The target was a RelE/ParE family toxin from a Campylobacter toxin-antitoxin system.

Target sequence: MNYEIIIDTKPNSFLKKLAKTTPKDFNKIDGFLKRLESIQEPLKLPNCTKLVAFSDNRYRWRLGNHRIIAIIAKNQIQIIHIAKRDEKTYG

Starting nanobody, numbered sequentially along the chain: EVQLVESGGGLVQPGGSLRLSCVGSGRTDSIYTMGWYRQAPGQEPEFLARITQIGSTKYADSVKGRFTISRDLAKSTVYLQMDYLKPEDTAVYYCNAKLLESPVDAWGQGTQVTVSS

Predicted structure:
Amino acid sequence: MNYEIIIDTKPNSFLKKLAKTTPKDFNKIDGFLKRLESIQEPLKLPNCTKLVAFSDNRYRWRLGNHRIIAIIAKNQIQIIHIAKRDEKTYG
Amino acid sequence: EVQLVESGGGLVQPGGSLRLSCVGSGRTDSIYTMGWYRQAPGQEPEFLARITQIGSTKYADSVKGRFTISRDLAKSTVYLQMDYLKPEDTAVYYCNAKLLESPVDAWGQGTQVTVSS
Repeated sequence: MNYEIIIDTKPNSFLKKLAKTTPKDFNKIDGFLKRLESIQEPLKLPNCTKLVAFSDNRYRWRLGNHRIIAIIAKNQIQIIHIAKRDEKTYG
Repeated sequence: EVQLVESGGGLVQPGGSLRLSCVGSGRTDSIYTMGWYRQAPGQEPEFLARITQIGSTKYADSVKGRFTISRDLAKSTVYLQMDYLKPEDTAVYYCNAKLLESPVDAWGQGTQVTVSS
């Protein structure tokens, strides 16, 4: 089953800024999000961790200098946060 | 609020091409998917194509290979390139946007496409 990728307003704004300021990082994240949409088990990727402190089915992928946080629904991966890895944690 | 305005419709001969445009305005940062539907008289609306925030596209089987959806991120604009048009493509074409945190989609006013010799 393939997931639909949905990106919330804040991470979408982050990506738009990143595309202008650091295109190499943007391209890596953009390619990864397209990969998540196309693969069978995106939650079982080695760079994926379930954030068990949260009750809302929240997951994190580590990707280069960034981390990507999403809430998983039946057929959707809702991206709620994207940030550089050396920023303070947010779940 | 998001507003969508379509343009580019018109009369074209069978085998011809048209390019539809849809310009979004207002709170366009709330849009996560944009797409195209069409409705011929007496028929239900038909999904044609959609493009996501990451540029991923999906097409109805009826138009796959003939229609191409694309977008211009800088202008909150999506396009529908329609090639090899047939009389059965005659319809009103509507732009649609799915919005974050809203169950109600935004719709344009529609643009008429007529394929006739």

All structures and binding changes described here were computed, and none was measured in the lab.

The first step introduced p.Gln53Arg into the nanobody's CDR2, and binding was predicted to deteriorate. Neither the starting design nor the variant could be placed reliably on the target, so no contact explained the cost of the longer, positively charged side chain. The starting design remained the reference.

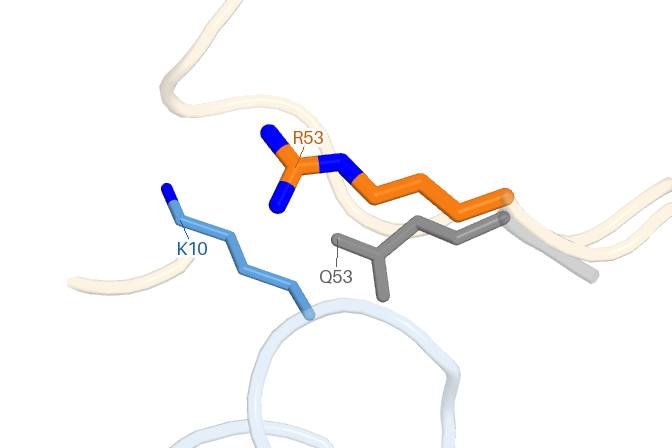
p.Gln53Arg near target Lys10, with the old binder laid onto the new pose, the old side chain in gray, the new one in orange and target residues in blue. Here and below, any dashes link polar atoms that lie close in one sampled model; the text goes by what most predictions agree on, which may be fewer bonds.

The next step combined p.Thr28Asp and p.Tyr32Ile in CDR1 with p.Ile54Val in CDR2. Per the model, the trio probably enhanced recognition of the target. A well-defined pose emerged, in which binder Asp28 formed a salt bridge with target Lys16, Ile32 rested against target Ile6, and Val54 nestled among target Ile5, Leu33 and Lys34. Complementary charge and compact hydrophobic packing were both plausible contributors. All three substitutions entered the reference.

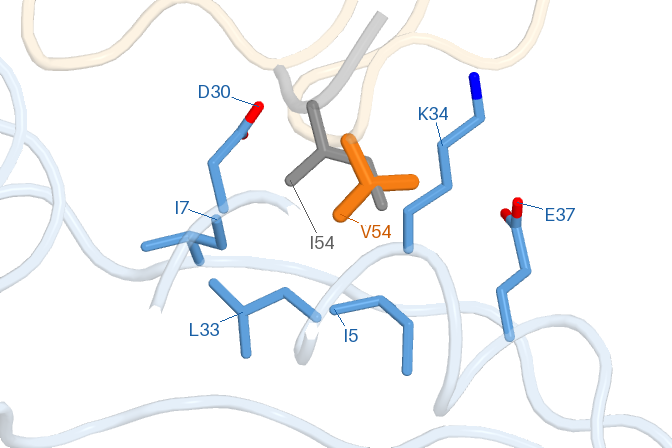
p.Ile54Val among target Ile5, Ile7, Asp30, Leu33, Lys34 and Glu37.

With the reversion p.Asp28Thr, predicted affinity sank below the reference. Neutral threonine could not replace the salt bridge to target Lys16, and the pose became uncertain again. This isolated Asp28 as a contributor to the earlier gain, probably through its charge, and it was retained.

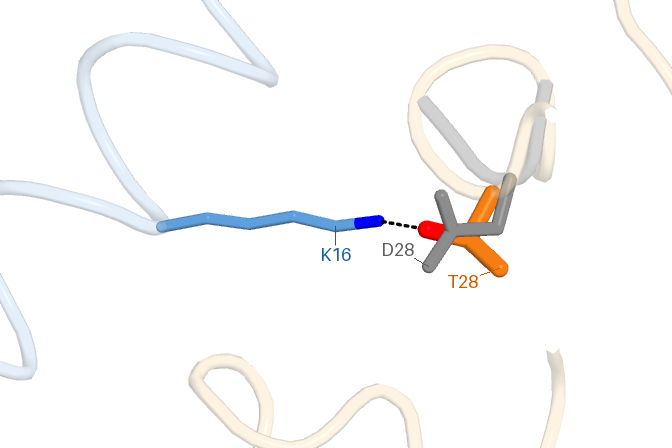
p.Asp28Thr beside target Lys16.

Pairing p.Asp29His in CDR1 with p.Gln53Ser earned the predicted annotation of strongly affinity-reducing. In the reference, binder Asp29 made a hydrogen bond to target Ser13 and a backbone hydrogen bond to Asn12, while Gln53 lay against target Ile7 and bonded to its backbone. The variant had no dependable pose. Serine may have been too short to reach Ile7, but the histidine could also have been responsible.

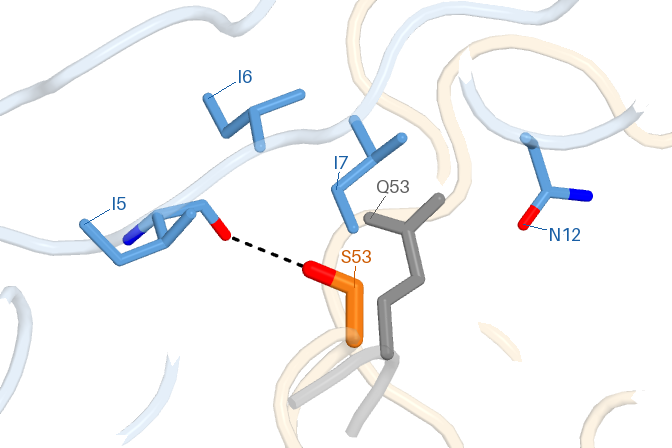
p.Gln53Ser near target Ile5, Ile6, Ile7 and Asn12.

For the variant carrying p.Ser30Pro and p.Ile32Tyr, both in CDR1, modelled binding deteriorated sharply. Binder Ser30 had only grazed target Thr9, whereas Ile32 had packed against target Ile6, and the model could no longer settle on a pose. Proline may have constrained the loop, or the restored tyrosine may have fitted Ile6 poorly. Neither was kept.

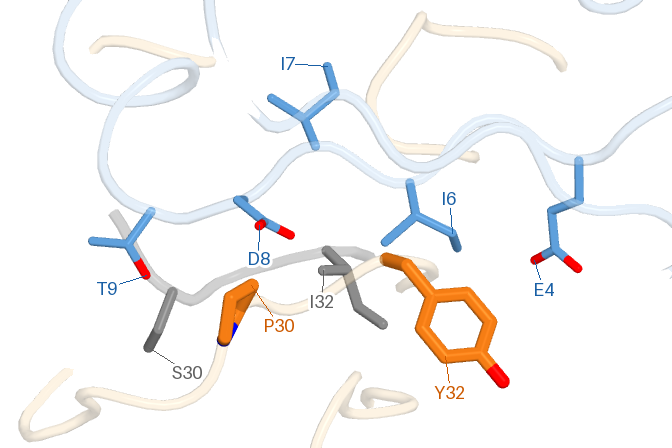
p.Ile32Tyr and p.Ser30Pro near target Ile6, Ile7, Asp8 and Thr9.

Per the model, p.Ser30Asp and p.Gln53Ser, together with p.Asp105Ser in CDR3, greatly impaired recognition, leaving no trustworthy pose. Binder Asp105 had made no lasting contact and Ser30 only a faint one with target Thr9. Suspicion therefore fell again on losing Gln53's hold on target Ile7, although this step did not isolate it.

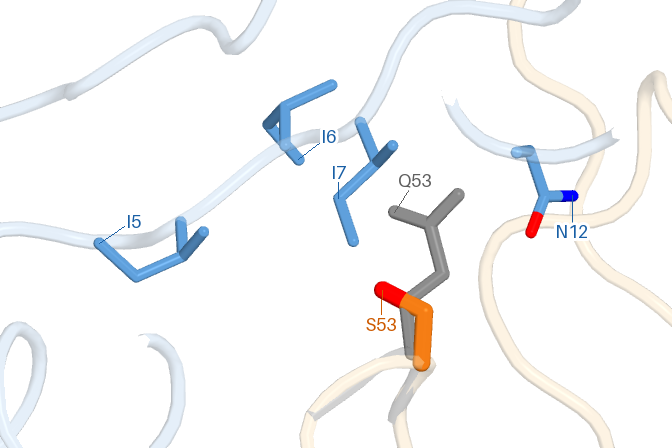
p.Gln53Ser near target Ile5, Ile6, Ile7 and Asn12, with the variant laid onto the earlier design's pose.

With p.Gly55Ser in CDR2, computed affinity rose above the reference. Both glycine and serine merely brushed target Lys34, so the contacts did not explain the gain. Serine allows fewer backbone conformations and may have steadied the loop. The variant became the reference.

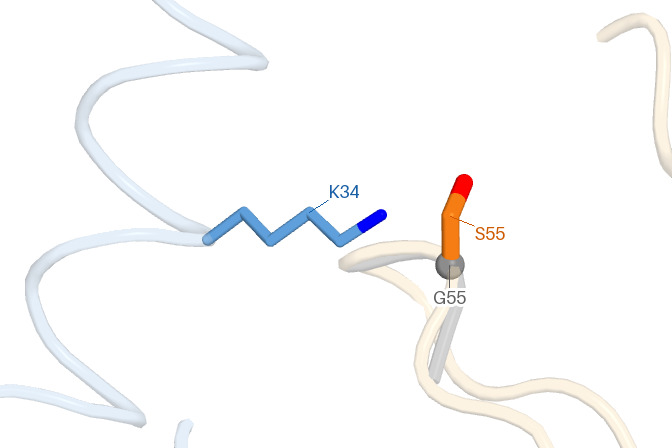
p.Gly55Ser beside target Lys34.

The predicted annotation for p.Ser56Ala in CDR2 with p.Leu100Arg in CDR3 was strongly affinity-reducing. Binder Ser56 had hydrogen-bonded to target Glu37, and Leu100 had leaned on target Asp8. Alanine lacked the hydroxyl for that bond, and the pair gave no credible pose despite introducing a positive charge where it might have met Asp8. The two effects could not be separated.

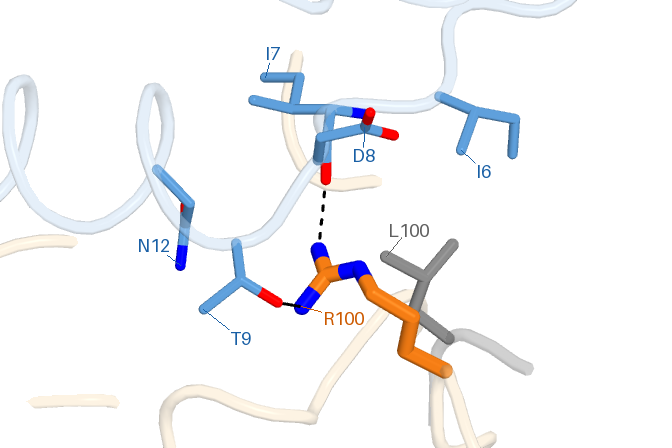
p.Leu100Arg near target Ile6, Asp8, Thr9 and Asn12.

For p.Asp28Gly with p.Ser56Thr, binding was expected to deteriorate severely, and the pose was unresolved. Glycine removed the carboxylate that paired with target Lys16, whereas threonine kept a hydroxyl that could in principle still bond to target Glu37. Given the earlier reversion at binder position 28, the lost charge was the likelier cause.

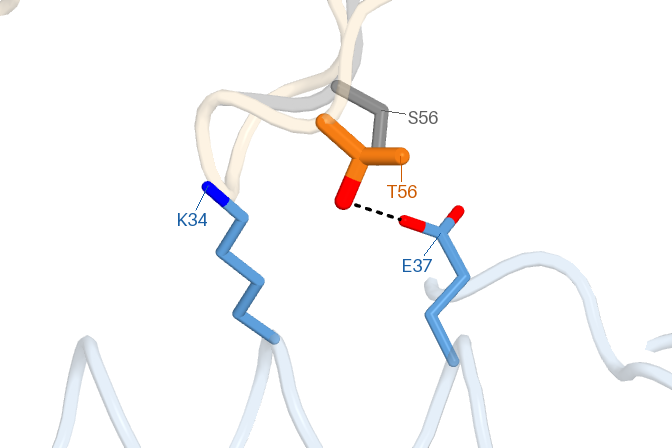
p.Ser56Thr near target Lys34 and Glu37.

The following step joined p.Ser30Arg to p.Ser56Thr, which per the model enhanced recognition. Binder Arg30 packed against target Thr9, which serine had scarcely reached. Thr56 preserved the hydrogen bond to target Glu37 and added packing there. Elsewhere, binder Ser55 gained a backbone hydrogen bond to target Lys34, while Asp29 lost its bond to target Ser13. Both substitutions joined the reference, with the credit undivided. Threonine was evidently acceptable here, further implicating the glycine in the preceding step.

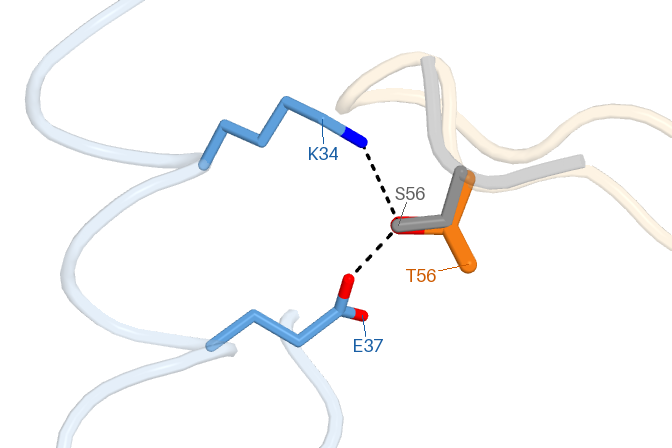
p.Ser56Thr beside target Lys34 and Glu37.

The p.Leu100Val variant's predicted affinity fell far below the reference. The shorter valine gave up leucine's packing on target Asp8 and only skimmed Thr9. Binder Asp29 recovered its bond to target Ser13, but this did not compensate. Hydrophobicity alone seemed insufficient at position 100, where leucine's reach and shape probably mattered, and leucine stayed.

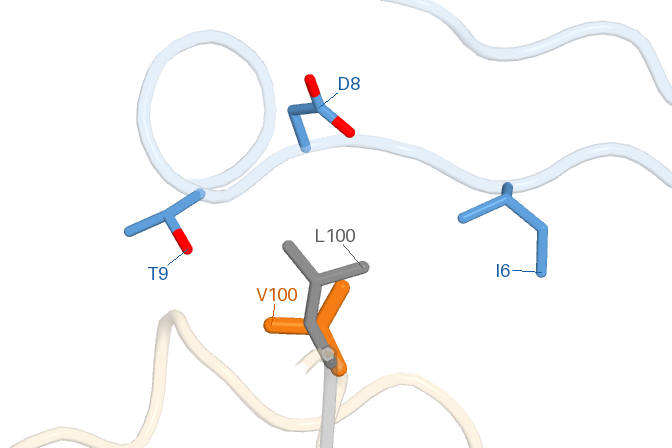
p.Leu100Val near target Ile6, Asp8 and Thr9.

In CDR1, p.Met34Thr received the predicted annotation of affinity-enhancing. Neither residue made sustained contact with the target, so the interface offered no direct explanation. This position usually points into a nanobody's core, and an effect on how the loop was supported was conceivable. Thr34 was carried into the reference.

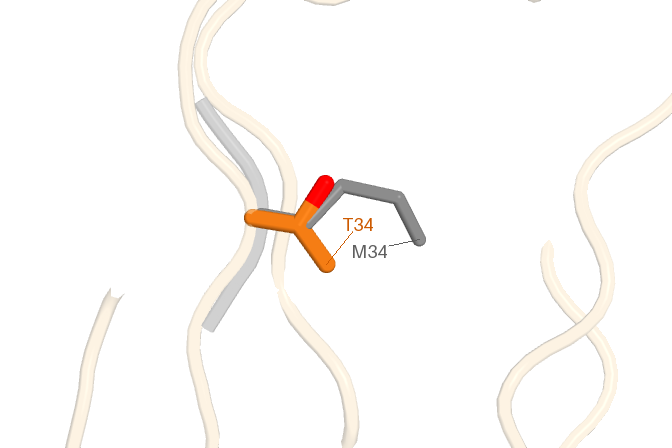
p.Met34Thr, with no target residue close enough to be drawn.

For the combination of p.Ile31Asn in CDR1, p.Gln53Ile and p.Val54Trp, modelled binding deteriorated greatly and no firm pose remained. Binder Ile31 had been only marginally in contact with target Asn12. Isoleucine at position 53 could not reproduce glutamine's side-chain hydrogen bonding, and tryptophan may have overfilled valine's place among target Ile5, Leu33 and Lys34. Any of the three could have contributed.

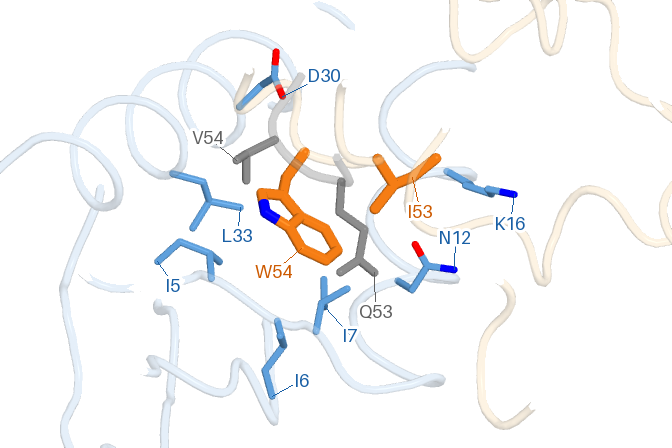
p.Val54Trp and p.Gln53Ile near target Ile5, Ile7, Asn12, Asp30 and Leu33.

Tested alone, p.Val54Tyr severely impaired recognition, per the model. Valine's packing against target Ile5, Leu33 and Lys34 gave way to an uncertain pose. A single aromatic substitution was thus enough to upset the predicted complex, suggesting that this hydrophobic patch had little spare room.

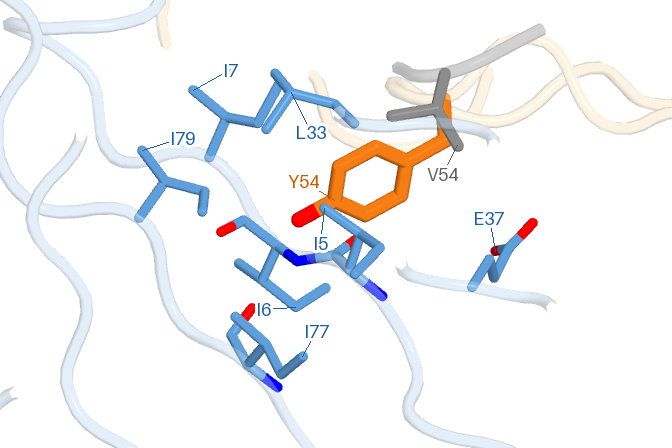
p.Val54Tyr near target Ile5, Ile7, Leu33 and Glu37, with the variant laid onto the earlier design's pose.

With p.Val54His, expected affinity sank far below the reference. Histidine still touched target Ile5 and Leu33, but exchanged Lys34 for packing and a hydrogen bond with Glu37. Binder Ser55 lost its backbone bond to target Lys34, while Asp29 regained its bond to target Ser13. New hydrogen bonds apparently could not offset placing a larger, polar ring in a site suited to valine. Val54 was retained.

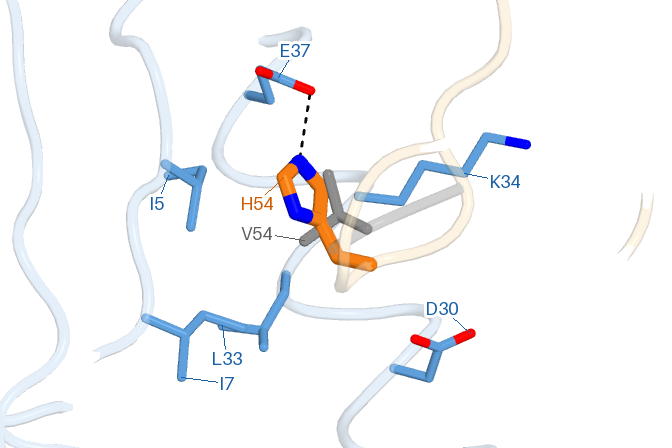
p.Val54His among target Ile5, Leu33, Lys34 and Glu37.

The predicted annotation for p.Arg27Tyr in CDR1 with p.Gln53Val was strongly affinity-reducing, and the model found no convincing pose. Binder Arg27 had made only glancing contact with target Thr9, whereas Gln53 had both packed against and bonded to target Ile7. Valine lacked glutamine's length and amide, a plausible cause, though the tyrosine could not be cleared.

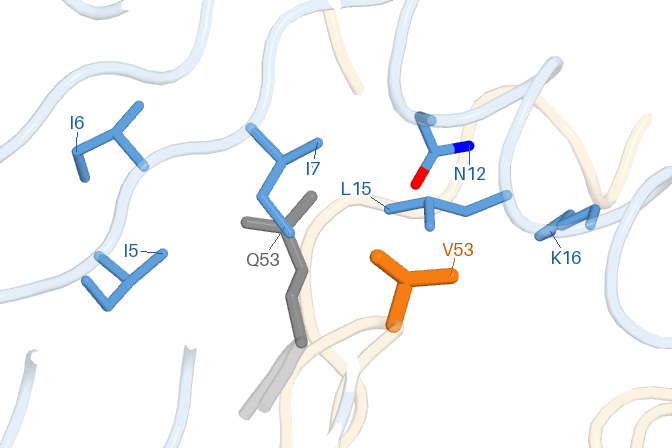
p.Gln53Val near target Ile5, Ile6, Ile7 and Asn12.

For the variant with p.Asp29Thr, p.Arg30Asn and p.Ser55Asn, binding was predicted to deteriorate markedly. Binder Thr29 lost aspartate's packing on target Thr9 and its backbone bond to Asn12, which it now only grazed. Binder Asn30 kept contact with target Thr9, packed against and bonded to Asn12, and bonded to the Ile7 backbone. Binder Asn55 kept the backbone bond to target Lys34 and added a hydrogen bond to Asp30. The losses at position 29 may have outweighed these additions, since polar contacts must also repay the cost of shedding water.

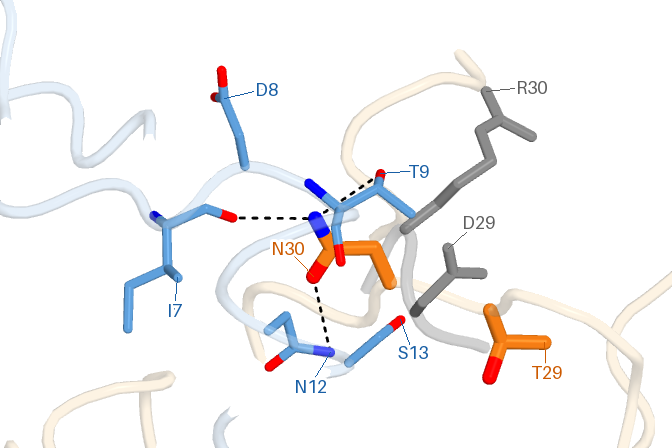
p.Arg30Asn and p.Asp29Thr near target Ile7, Thr9, Asn12 and Ser13.

Per the model, p.Asp29Glu probably left recognition intact. Glutamate preserved the negative charge, the packing on target Thr9 and the backbone hydrogen bond to Asn12. The position accommodated an extra methylene without evident benefit, and the reference kept aspartate.

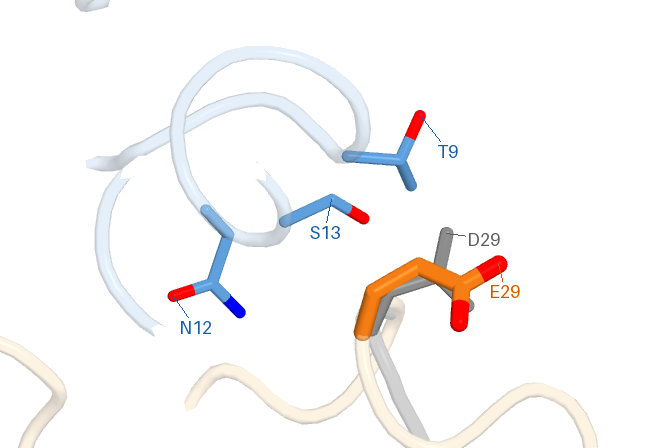
p.Asp29Glu beside target Thr9, Asn12 and Ser13.

The best design overall was the reference established by p.Met34Thr, which also carried p.Thr28Asp, p.Ser30Arg, p.Tyr32Ile, p.Ile54Val, p.Gly55Ser and p.Ser56Thr. It had a confidently modelled interface and was predicted to bind far better than the starting nanobody.

Final sequence: EVQLVESGGGLVQPGGSLRLSCVGSGRDDRIITTGWYRQAPGQEPEFLARITQVSTTKYADSVKGRFTISRDLAKSTVYLQMDYLKPEDTAVYYCNAKLLESPVDAWGQGTQVTVSS

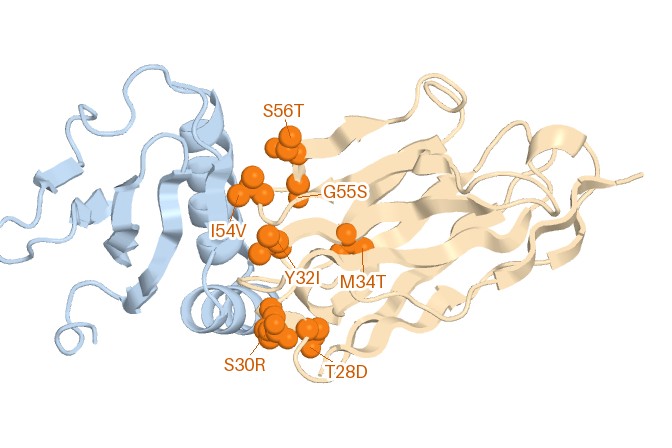
The final complex, with the target in pale blue, the binder in pale orange and side chains that differ from the start as orange spheres.

In CDR1, the predictions favored an acidic residue at position 28 facing target Lys16, aspartate or glutamate at 29 beside target Thr9 and Asn12, and the packing of Arg30 on target Thr9 and Ile32 on target Ile6. In CDR2, they favored glutamine at 53 for target Ile7, compact valine at 54 for target Ile5, Leu33 and Lys34, serine at 55 beside target Lys34, and a hydroxyl at 56 for target Glu37. Binder Leu100 covered target Asp8, and Thr34 helped without a steady contact.

The framework also carried part of the modelled interface, although it was never varied. Binder Arg71 formed a salt bridge with target Asp30, Leu73 packed against target Leu15, Lys16 and Phe26, Ala74 met target Ala19 and Lys20, and Ser76 hydrogen-bonded to target Lys16.

The predictions argued against neutralizing binder position 28, putting a ring at 54 or shortening Leu100. Every variant that replaced Gln53 also fared worse, though most carried other substitutions. Extra hydrogen bonds were no assurance of stronger predicted binding when they came at the expense of existing packing and backbone contacts.